# Side-chain swaps in a minibinder against a streptococcal NUDIX hydrolase

The target was a NUDIX hydrolase from Streptococcus.

Target sequence: MRAGILIYHPKLKSILTVYRYKNGQHYYVLPGGQIEESESPIEAAIREIKEEVQLIFKPEYLKPAFTYDSDDNQHIYFWTSYTGLENLTIGGEEKERSHSQNLYEARWISLSDFPHLPFRPKDLQIRILSFFTRFENR

Starting binder: SKEEEEEEEARKAKKLEKEIKEYLKKFKEGKIEFDEKKFDEFFKSMDGSGNQKSFPKLFKLLQELRDEVDERQ

Modelled complex:
């Protein structure tokens, strides 16, 4: 079971993604990862964000977004807002993997640009779009 | 003990599941109005019952509640 966070920047009207270059391919993913045996899904989401993009959130800042099921693997997504303007850096395991032939980089992507990204997986990209369409109409 | 904590978390999760299901049923039947504060209370209570086995079921119930609210707006 995996957990992740949709991080929305209201001033930039953007969500936080991770850009990857791997095996000659460029694509974007959401930050997130495996829920460890001794942690809650909320704890896992907070830990993964801290490890991947060095942002720290308190549990009370996380709101429920949606679930996403892929190949018998269950994904739990939360969302939160972030208003910092500093450049973000990757960290942890992703930073150790980041080389000229296998790159990781945190990027803010505007909601207007997001539908056009080479995002993986496509099903998740569609689900994220649906979530933010409802969010903006609220 | 670790076993006692797991049993207590499971008991809290079952109680919360029942509360969310009843709230959703009453809302679907038109017997109550949706209250965002109550929704937030349910979600915060899930963190206190943060058992990995129970959390996905509770989360799907909250998502079902949110989807039902959005359909009626």
């Amino acid at each position: 079971m995996r957990a992740g966070i949709l991080i929305y920047h209201p001033k930039l009207k953007s969500i936080l993604t991770v850009y990857r270059y791997k095996n000659g391919q460029h694509y974007y993913v959401l930050p997130g990862g495996q829920i460890e045996e001794s942690e809650s899904p909320i704890e896992a989401a907070i830990r993964e964000i801290k490890e991947e993009v060095q942002l720290i959130f308190k549990p009370e800042y996380l709101k429920p977004a949606f679930t996403y099921d892929s190949d018998d693997n269950q994904h739990i997504y939360f969302w939160t807002s972030y208003t910092g303007l500093e450049n973000l850096t990757i960290g942890g395991e992703e930073k150790e993997r980041s080389h000229s032939q296998n790159l990781y980089e945190a990027r803010w992507i505007s909601l207007s640009d997001f539908p056009h990204l080479p995002f993986r997986p496509k099903d998740l990209q569609i689900r994220i779009l649906s979530f933010f369409t409802r969010f903006e109409n609220r | 003990s670790k076993e006692e904590e797991e049993e207590e978390e499971a008991r809290k999760a079952k109680k919360l599941e029942k509360e969310i299901k009843e709230y959703l049923k009453k809302f679907k039947e038109g017997k109550i109005e949706f209250d965002e504060k109550k929704f937030d209370e349910f979600f915060k209570s899930m963190d206190g019952s943060g058992n990995q086995k129970s959390f996905p079921k509770l989360f799907k119930l909250l998502q079902e509640l949110r989807d039902e609210v959005d359909e009626r707006q």

Every structure and outcome described here was computed, and none rests on a measured affinity.

## Trial 1: P to D at position 56

In the starting design, the first baseline, P56 of the binder's third helix rested against target M1 and Q74. Due to the swap, the predicted interaction was severely undermined. No reliable bound structure emerged, but a carboxylate was probably ill suited to the partly nonpolar surface around target M1.

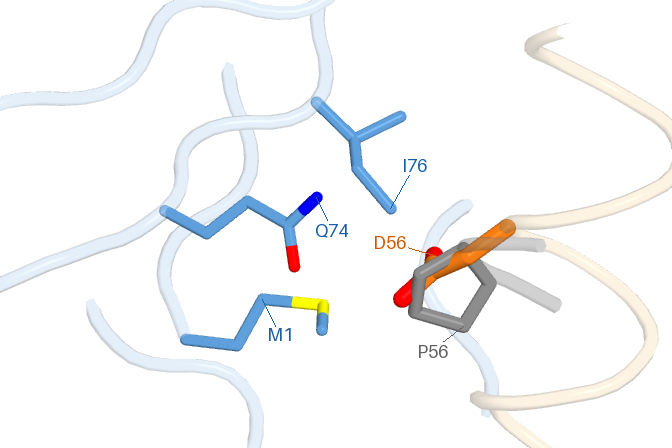
P to D at position 56 beside target M1, Q74 and I76, with the old side chain gray, the new one orange and target residues blue. In every panel, a dashed line is a polar contact in that particular model; the text counts only contacts that most of the models share.

## Trial 2: R to Y at position 66

The binder was altered at R66, which lay against target R138 despite their like charges. Its predicted grip was thereby loosened. The tyrosine variant could not be placed with confidence, and the contacts did not explain why removing an apparent repulsion hurt.

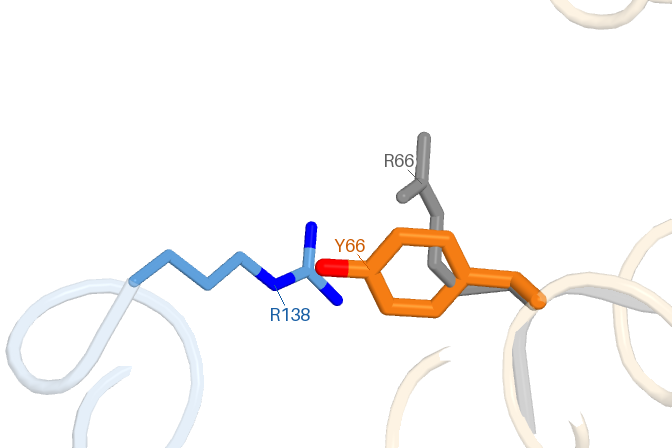
R to Y at position 66, overlaid on the baseline pose near target R138.

## Trial 3: F to W at position 59

Binder F59 sat among target P64, F66, T67, I76 and F78, a largely hydrophobic patch of strands. Tryptophan here greatly weakened predicted binding. No dependable pose remained, suggesting that the larger ring did not fit the space phenylalanine had filled.

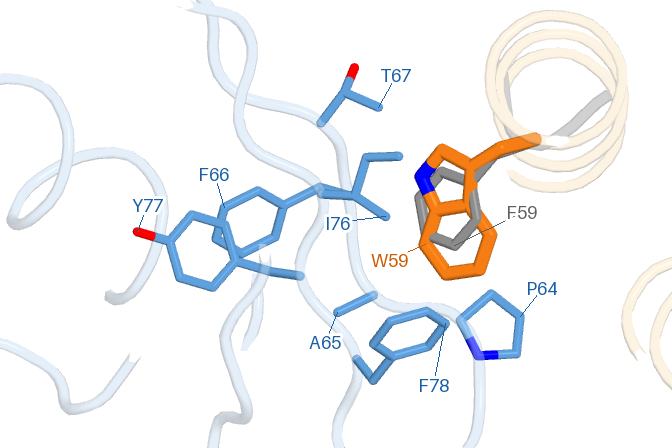
F to W at position 59, with target P64, F66, T67, I76 and F78.

## Trial 4: D to Q at position 70

Binder D70, late in the third helix, formed a salt bridge with target R138. Due to the neutral amide, the modelled interaction was badly undermined. The new geometry was uncertain, but the loss of charge pairing was a likely cause.

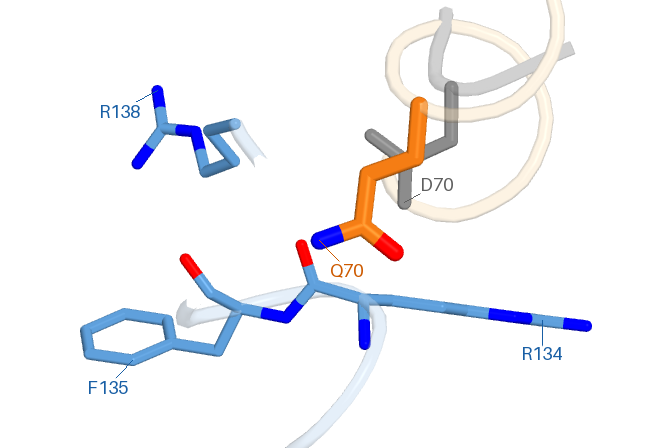
D to Q at position 70, with target R134, F135 and R138.

## Trial 5: F to E at position 43

The binder's second helix was altered at F43, which touched target I42, L62, K63, P64 and F78. Its predicted grip became far looser. No convincing complex resulted, presumably because glutamate could not replace a broad nonpolar ring, even with target K63 nearby.

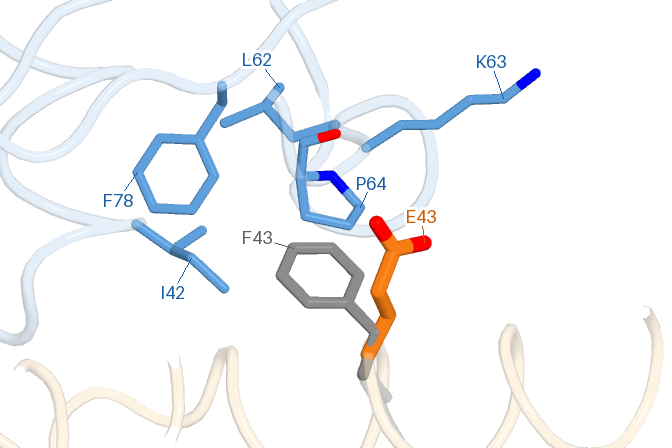
F to E at position 43, overlaid on the baseline pose with target I42, L62, K63, P64 and F78.

## Trial 6: F to I at position 43

This swap set a branched hydrophobic side chain where binder F43 had met target I42, P64 and their neighbours. Isoleucine sharply weakened predicted binding. The pose was again unresolved, and hydrophobicity alone seemed insufficient without the ring's reach and flat shape.

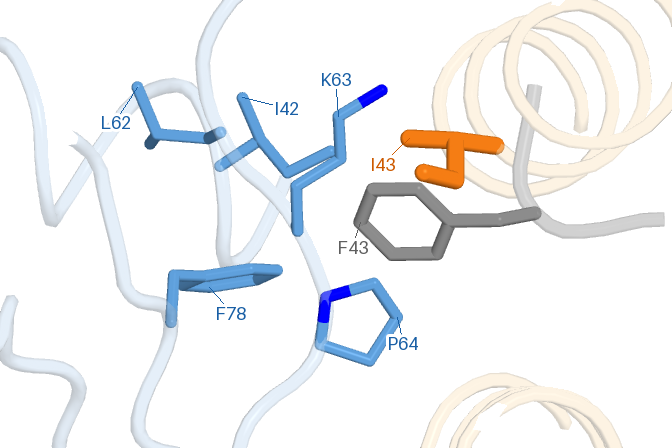
F to I at position 43, with target I42, L62, K63, P64 and F78.

## Trial 7: Q to Y at position 52 and F to A at position 59

Binder Q52 touched target I35 and hydrogen-bonded to the backbone of E36, E37 and E39, while binder F59 covered the hydrophobic strands. Due to the paired swaps, the predicted interaction was greatly undermined. No trustworthy pose was found. Lost hydrogen bonds or a cavity left by alanine could have been responsible, and the trial did not separate them.

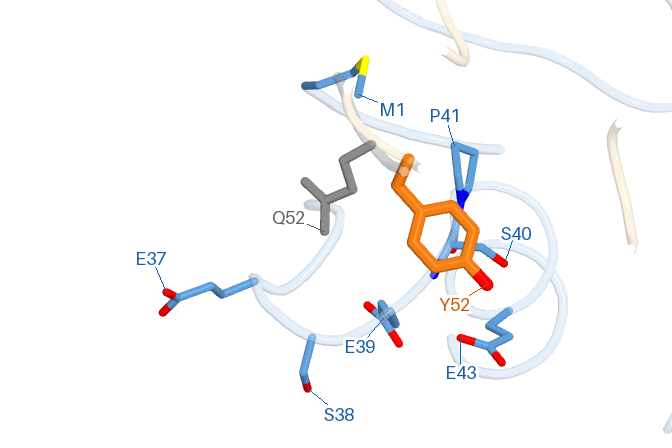
Q to Y at position 52, overlaid on the baseline pose near target M1, E37, S38, E39 and P41.

## Trial 8: P to F at position 56

The binder was altered again at P56, the neighbour of target M1 and Q74. Its predicted grip was thereby tightened, and this variant became the baseline. F56 kept both contacts and reached target T67 and I76, although binder Q52 lost its hydrogen bond to the target's E39 backbone. The ring probably extended the nonpolar cover provided by binder F55 and F59, which also touched target I76.

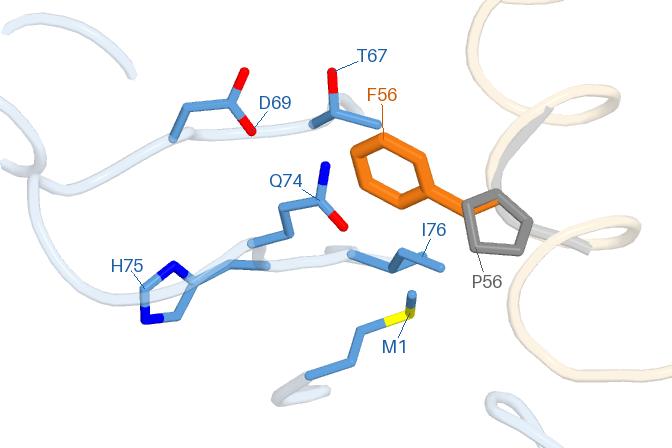
P to F at position 56, with target M1, T67, Q74 and I76.

## Trial 9: Q to E at position 63

Binder Q63 leaned on target F66 and hydrogen-bonded to the backbone and side chain of T67. Glutamate here strengthened predicted binding and was carried forward. E63 preserved those interactions, packed against target T67 and formed a salt bridge with R127, while binder Q52 lost a contact with target M1. The gain plausibly came from adding a complementary charge with little change of shape.

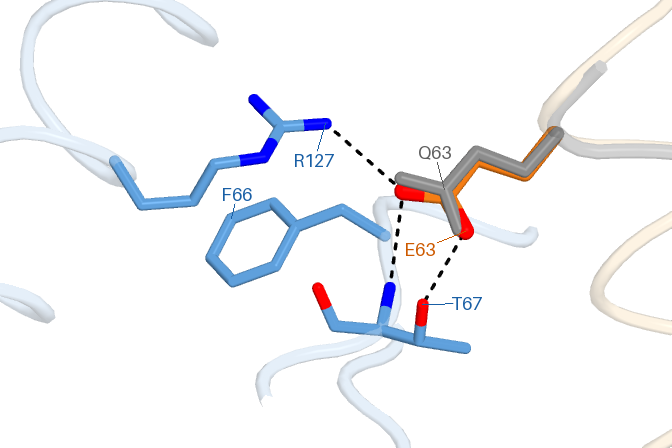
Q to E at position 63, with target F66, T67 and R127.

## Trial 10: F to D at position 59

Binder F59 still occupied the patch around target F66, I76 and F78. Due to the swap, the computed interaction was heavily undermined. The variant had no reliable placement. A short, charged side chain would be expected to leave this patch unfilled and be costly to bury.

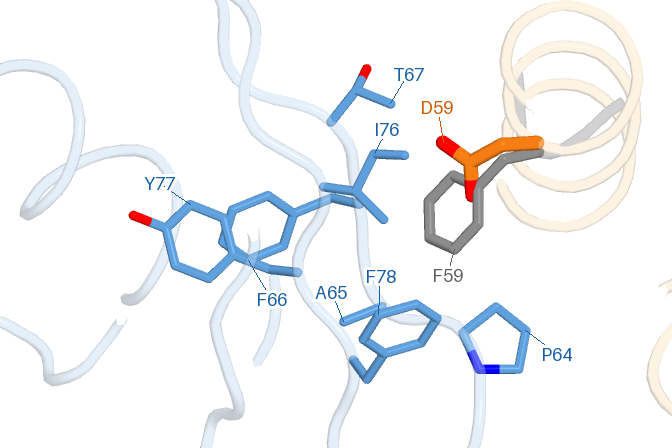
F to D at position 59, overlaid on the baseline pose with target P64, F66, T67, I76 and F78.

## Trial 11: D to S at position 47

The binder was altered at D47, a loop residue that only grazed target S40 and I42. Its predicted grip stayed about as it was, and the baseline stood. S47 merely brushed target I42, so neither side chain appeared to contribute much.

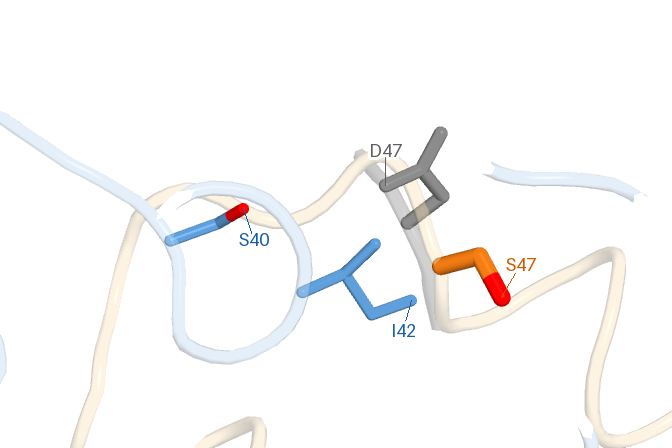
D to S at position 47, with target S40 and I42.

## Trial 12: E to Y at position 63 and R to E at position 66

Binder E63 engaged target F66, T67 and R127, and binder R66 lay beside target R138. Together the swaps greatly weakened predicted binding. No credible pose emerged. The bulky tyrosine may have fitted poorly, but its effect could not be separated from the charge reversal.

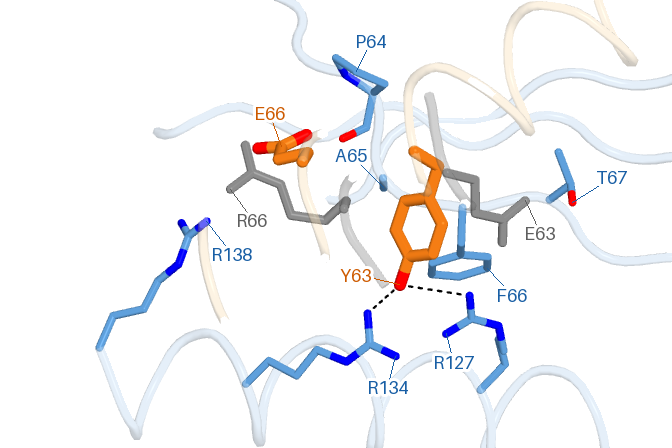
E to Y at position 63 and R to E at position 66, with target F66, T67, R127, R134 and R138.

## Trial 13: R to D at position 66

This swap reversed the charge of binder R66, next to target R138. Due to the reversal, the predicted interaction was undermined. Yet D66 formed salt bridges with target R134 and R138, and binder D70 gained one with R134. These contacts did not explain the loss, a caution against judging a design by its charge pairs alone.

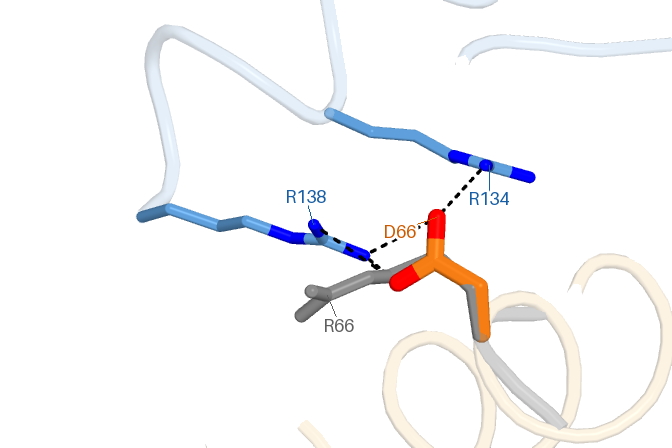
R to D at position 66, with target R134 and R138.

## Trial 14: D to T at position 70

The binder was altered at D70, which rested on target R134 and paired with R138. Its modelled grip was thereby loosened. T70 scarcely reached target R134, while binder R66 gained hydrogen bonds to the backbone of target P64 and A65 and approached the like-charged R127. As with glutamine, the missing negative charge probably mattered.

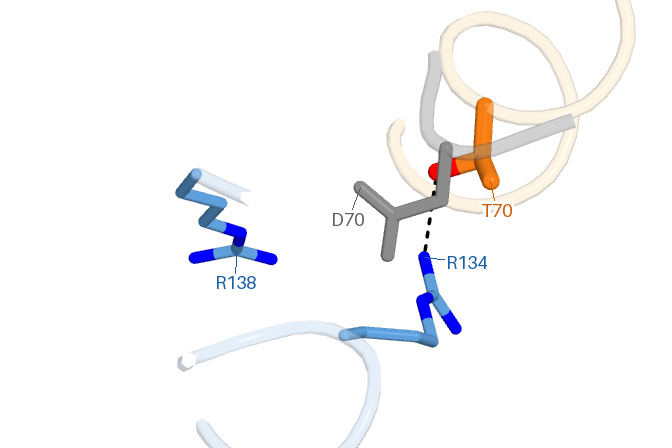
D to T at position 70, with target R134 and R138.

## Trial 15: F to Y at position 56 and D to K at position 70

Binder F56 covered target M1, T67, Q74 and I76, while binder D70 met target R134 and R138. The two swaps weakened predicted binding. Y56 kept the ring's contacts and hydrogen-bonded to target D69, but K70 found no lasting partner.

Elsewhere, binder Q52 and F59 gained contacts with target M1 and A65 respectively, and binder R66 left target R138 for the P64 backbone. A lysine facing arginines was the likelier liability, though this trial alone could not establish that.

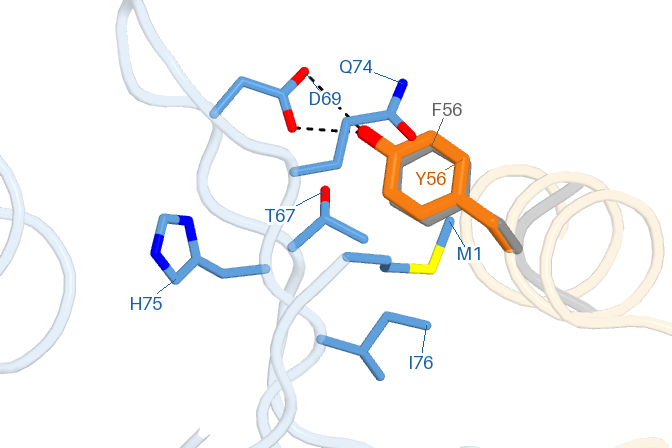
F to Y at position 56 in the double variant, with target M1, T67, D69, Q74 and I76.

## Trial 16: K to R at position 60

In the baseline, binder K60 made only glancing contact with target T67 and D69. The swap left the predicted interaction essentially undisturbed and was not kept. R60 packed against target T67, hydrogen-bonded to it and formed a salt bridge with D69. The cost of shedding water and ordering a long side chain may have offset these gains.

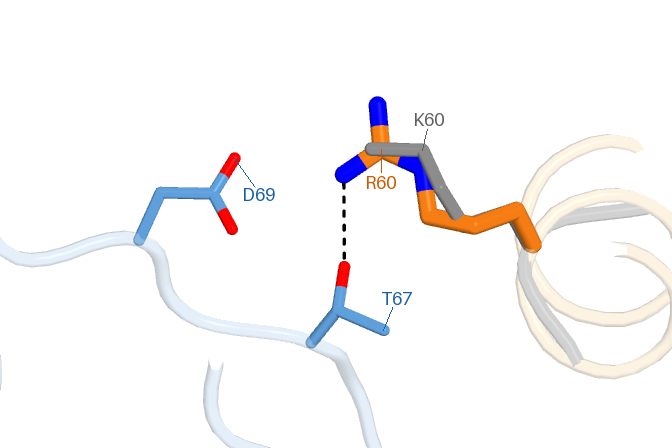
K to R at position 60, with target T67 and D69.

## Trial 17: F to Y at position 56

The binder was altered only at F56, which lay on target M1, T67, Q74 and I76. Its predicted grip remained much the same, and the baseline retained phenylalanine. Y56 preserved the packing and added a hydrogen bond to target D69, while binder Q52 gained contact with target M1. The hydroxyl's neutral effect pointed to K70 as the source of the loss in trial 15.

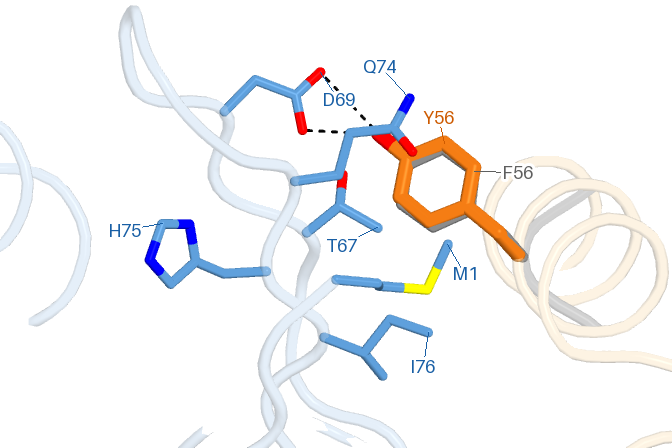
F to Y at position 56 alone, with target M1, T67, D69, Q74 and I76.

## Trial 18: S to F at position 49 and G to K at position 50

Neither S49 nor G50, both in a binder loop, touched the target consistently. The pair of swaps strengthened predicted binding and entered the baseline. F49 skimmed target S40 and P41, while K50 lay along S38, E39 and S40 and hydrogen-bonded to the S38 backbone. Binder Q52 gained contact with target M1 and traded its backbone partner, target E36, for I35.

Closer engagement of the target loop was the likely benefit. K50 made the fuller contact, but neither swap was tested alone.

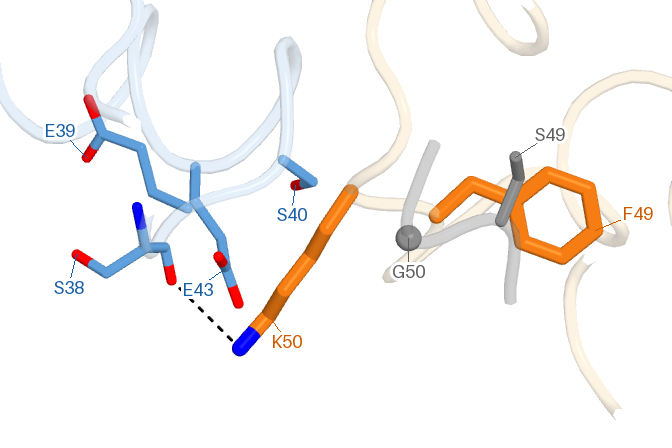
S to F at position 49 and G to K at position 50, with target S38, E39, S40 and E43.

## Trial 19: F to M at position 56 and E to L at position 63

Binder F56 spanned target M1, T67, Q74 and I76, and binder E63 held target F66, T67 and R127. After both swaps, the predicted interaction was largely undisturbed, and the baseline stood. M56 reached the same residues as the ring, whereas L63 retained only target F66. Binder R66 gained hydrogen bonds to the backbone of target P64 and A65 and neared R127, and binder K50 lost contact with target S40.

The polar bonds of E63 thus seemed dispensable in this combination, perhaps through compensation by methionine, leucine packing or the repositioned R66.

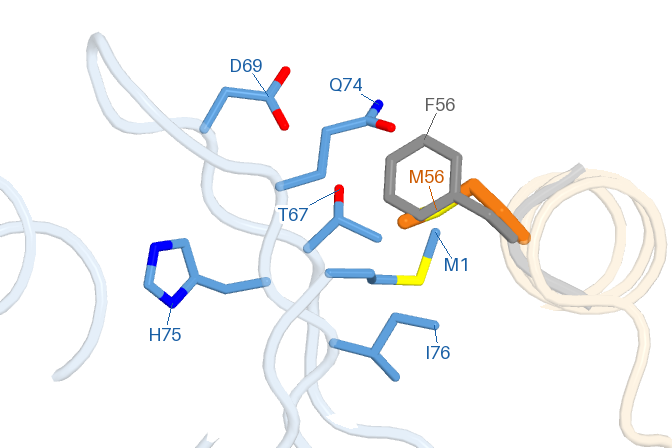
F to M at position 56, with target M1, T67, Q74 and I76.

## The resulting design

The best design came from trial 18 and was predicted to bind far better than the start. It carried S to F at position 49, G to K at position 50, P to F at position 56 and Q to E at position 63.

Final binder: SKEEEEEEEARKAKKLEKEIKEYLKKFKEGKIEFDEKKFDEFFKSMDGFKNQKSFFKLFKLLEELRDEVDERQ

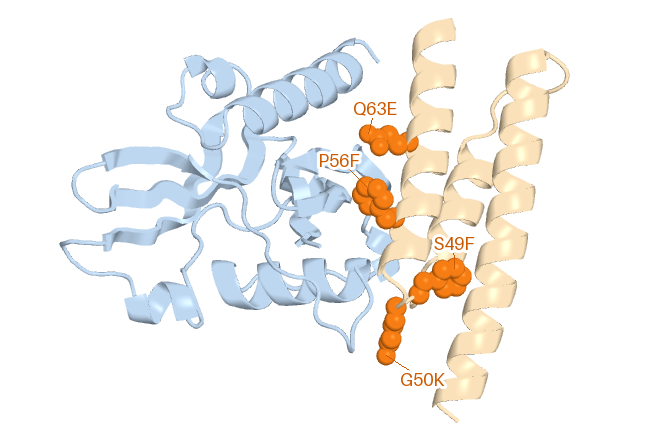
The whole final complex, with the target pale blue, the binder pale orange and side chains that differ from the start as orange spheres.

## What this target wants from a binder

The predictions favored a nonpolar core of binder F43, F55 and F59 over target I42, P64, F66, I76 and F78. Phenylalanine outperformed every replacement tried at positions 43 and 59, while F55 was never varied. Position 56 suited a large, mostly nonpolar side chain: phenylalanine, tyrosine or, alongside L63, methionine.

Around that core, the predictions favored aspartate at binder position 70, facing target R134 and R138, and glutamate over glutamine at position 63. They also favored binder F49 and K50 together beside the target loop at S38 to S40, with binder Q52 retained nearby. Positions 47 and 60 tolerated the modest swaps tried.

The predictions disfavored acidic residues at binder positions 43, 56 and 59, reshaping the side chains at 43 and 59, and removing the negative charge at 70. They also preferred arginine at 66 to tyrosine or aspartate, even though simple charge matching suggested otherwise.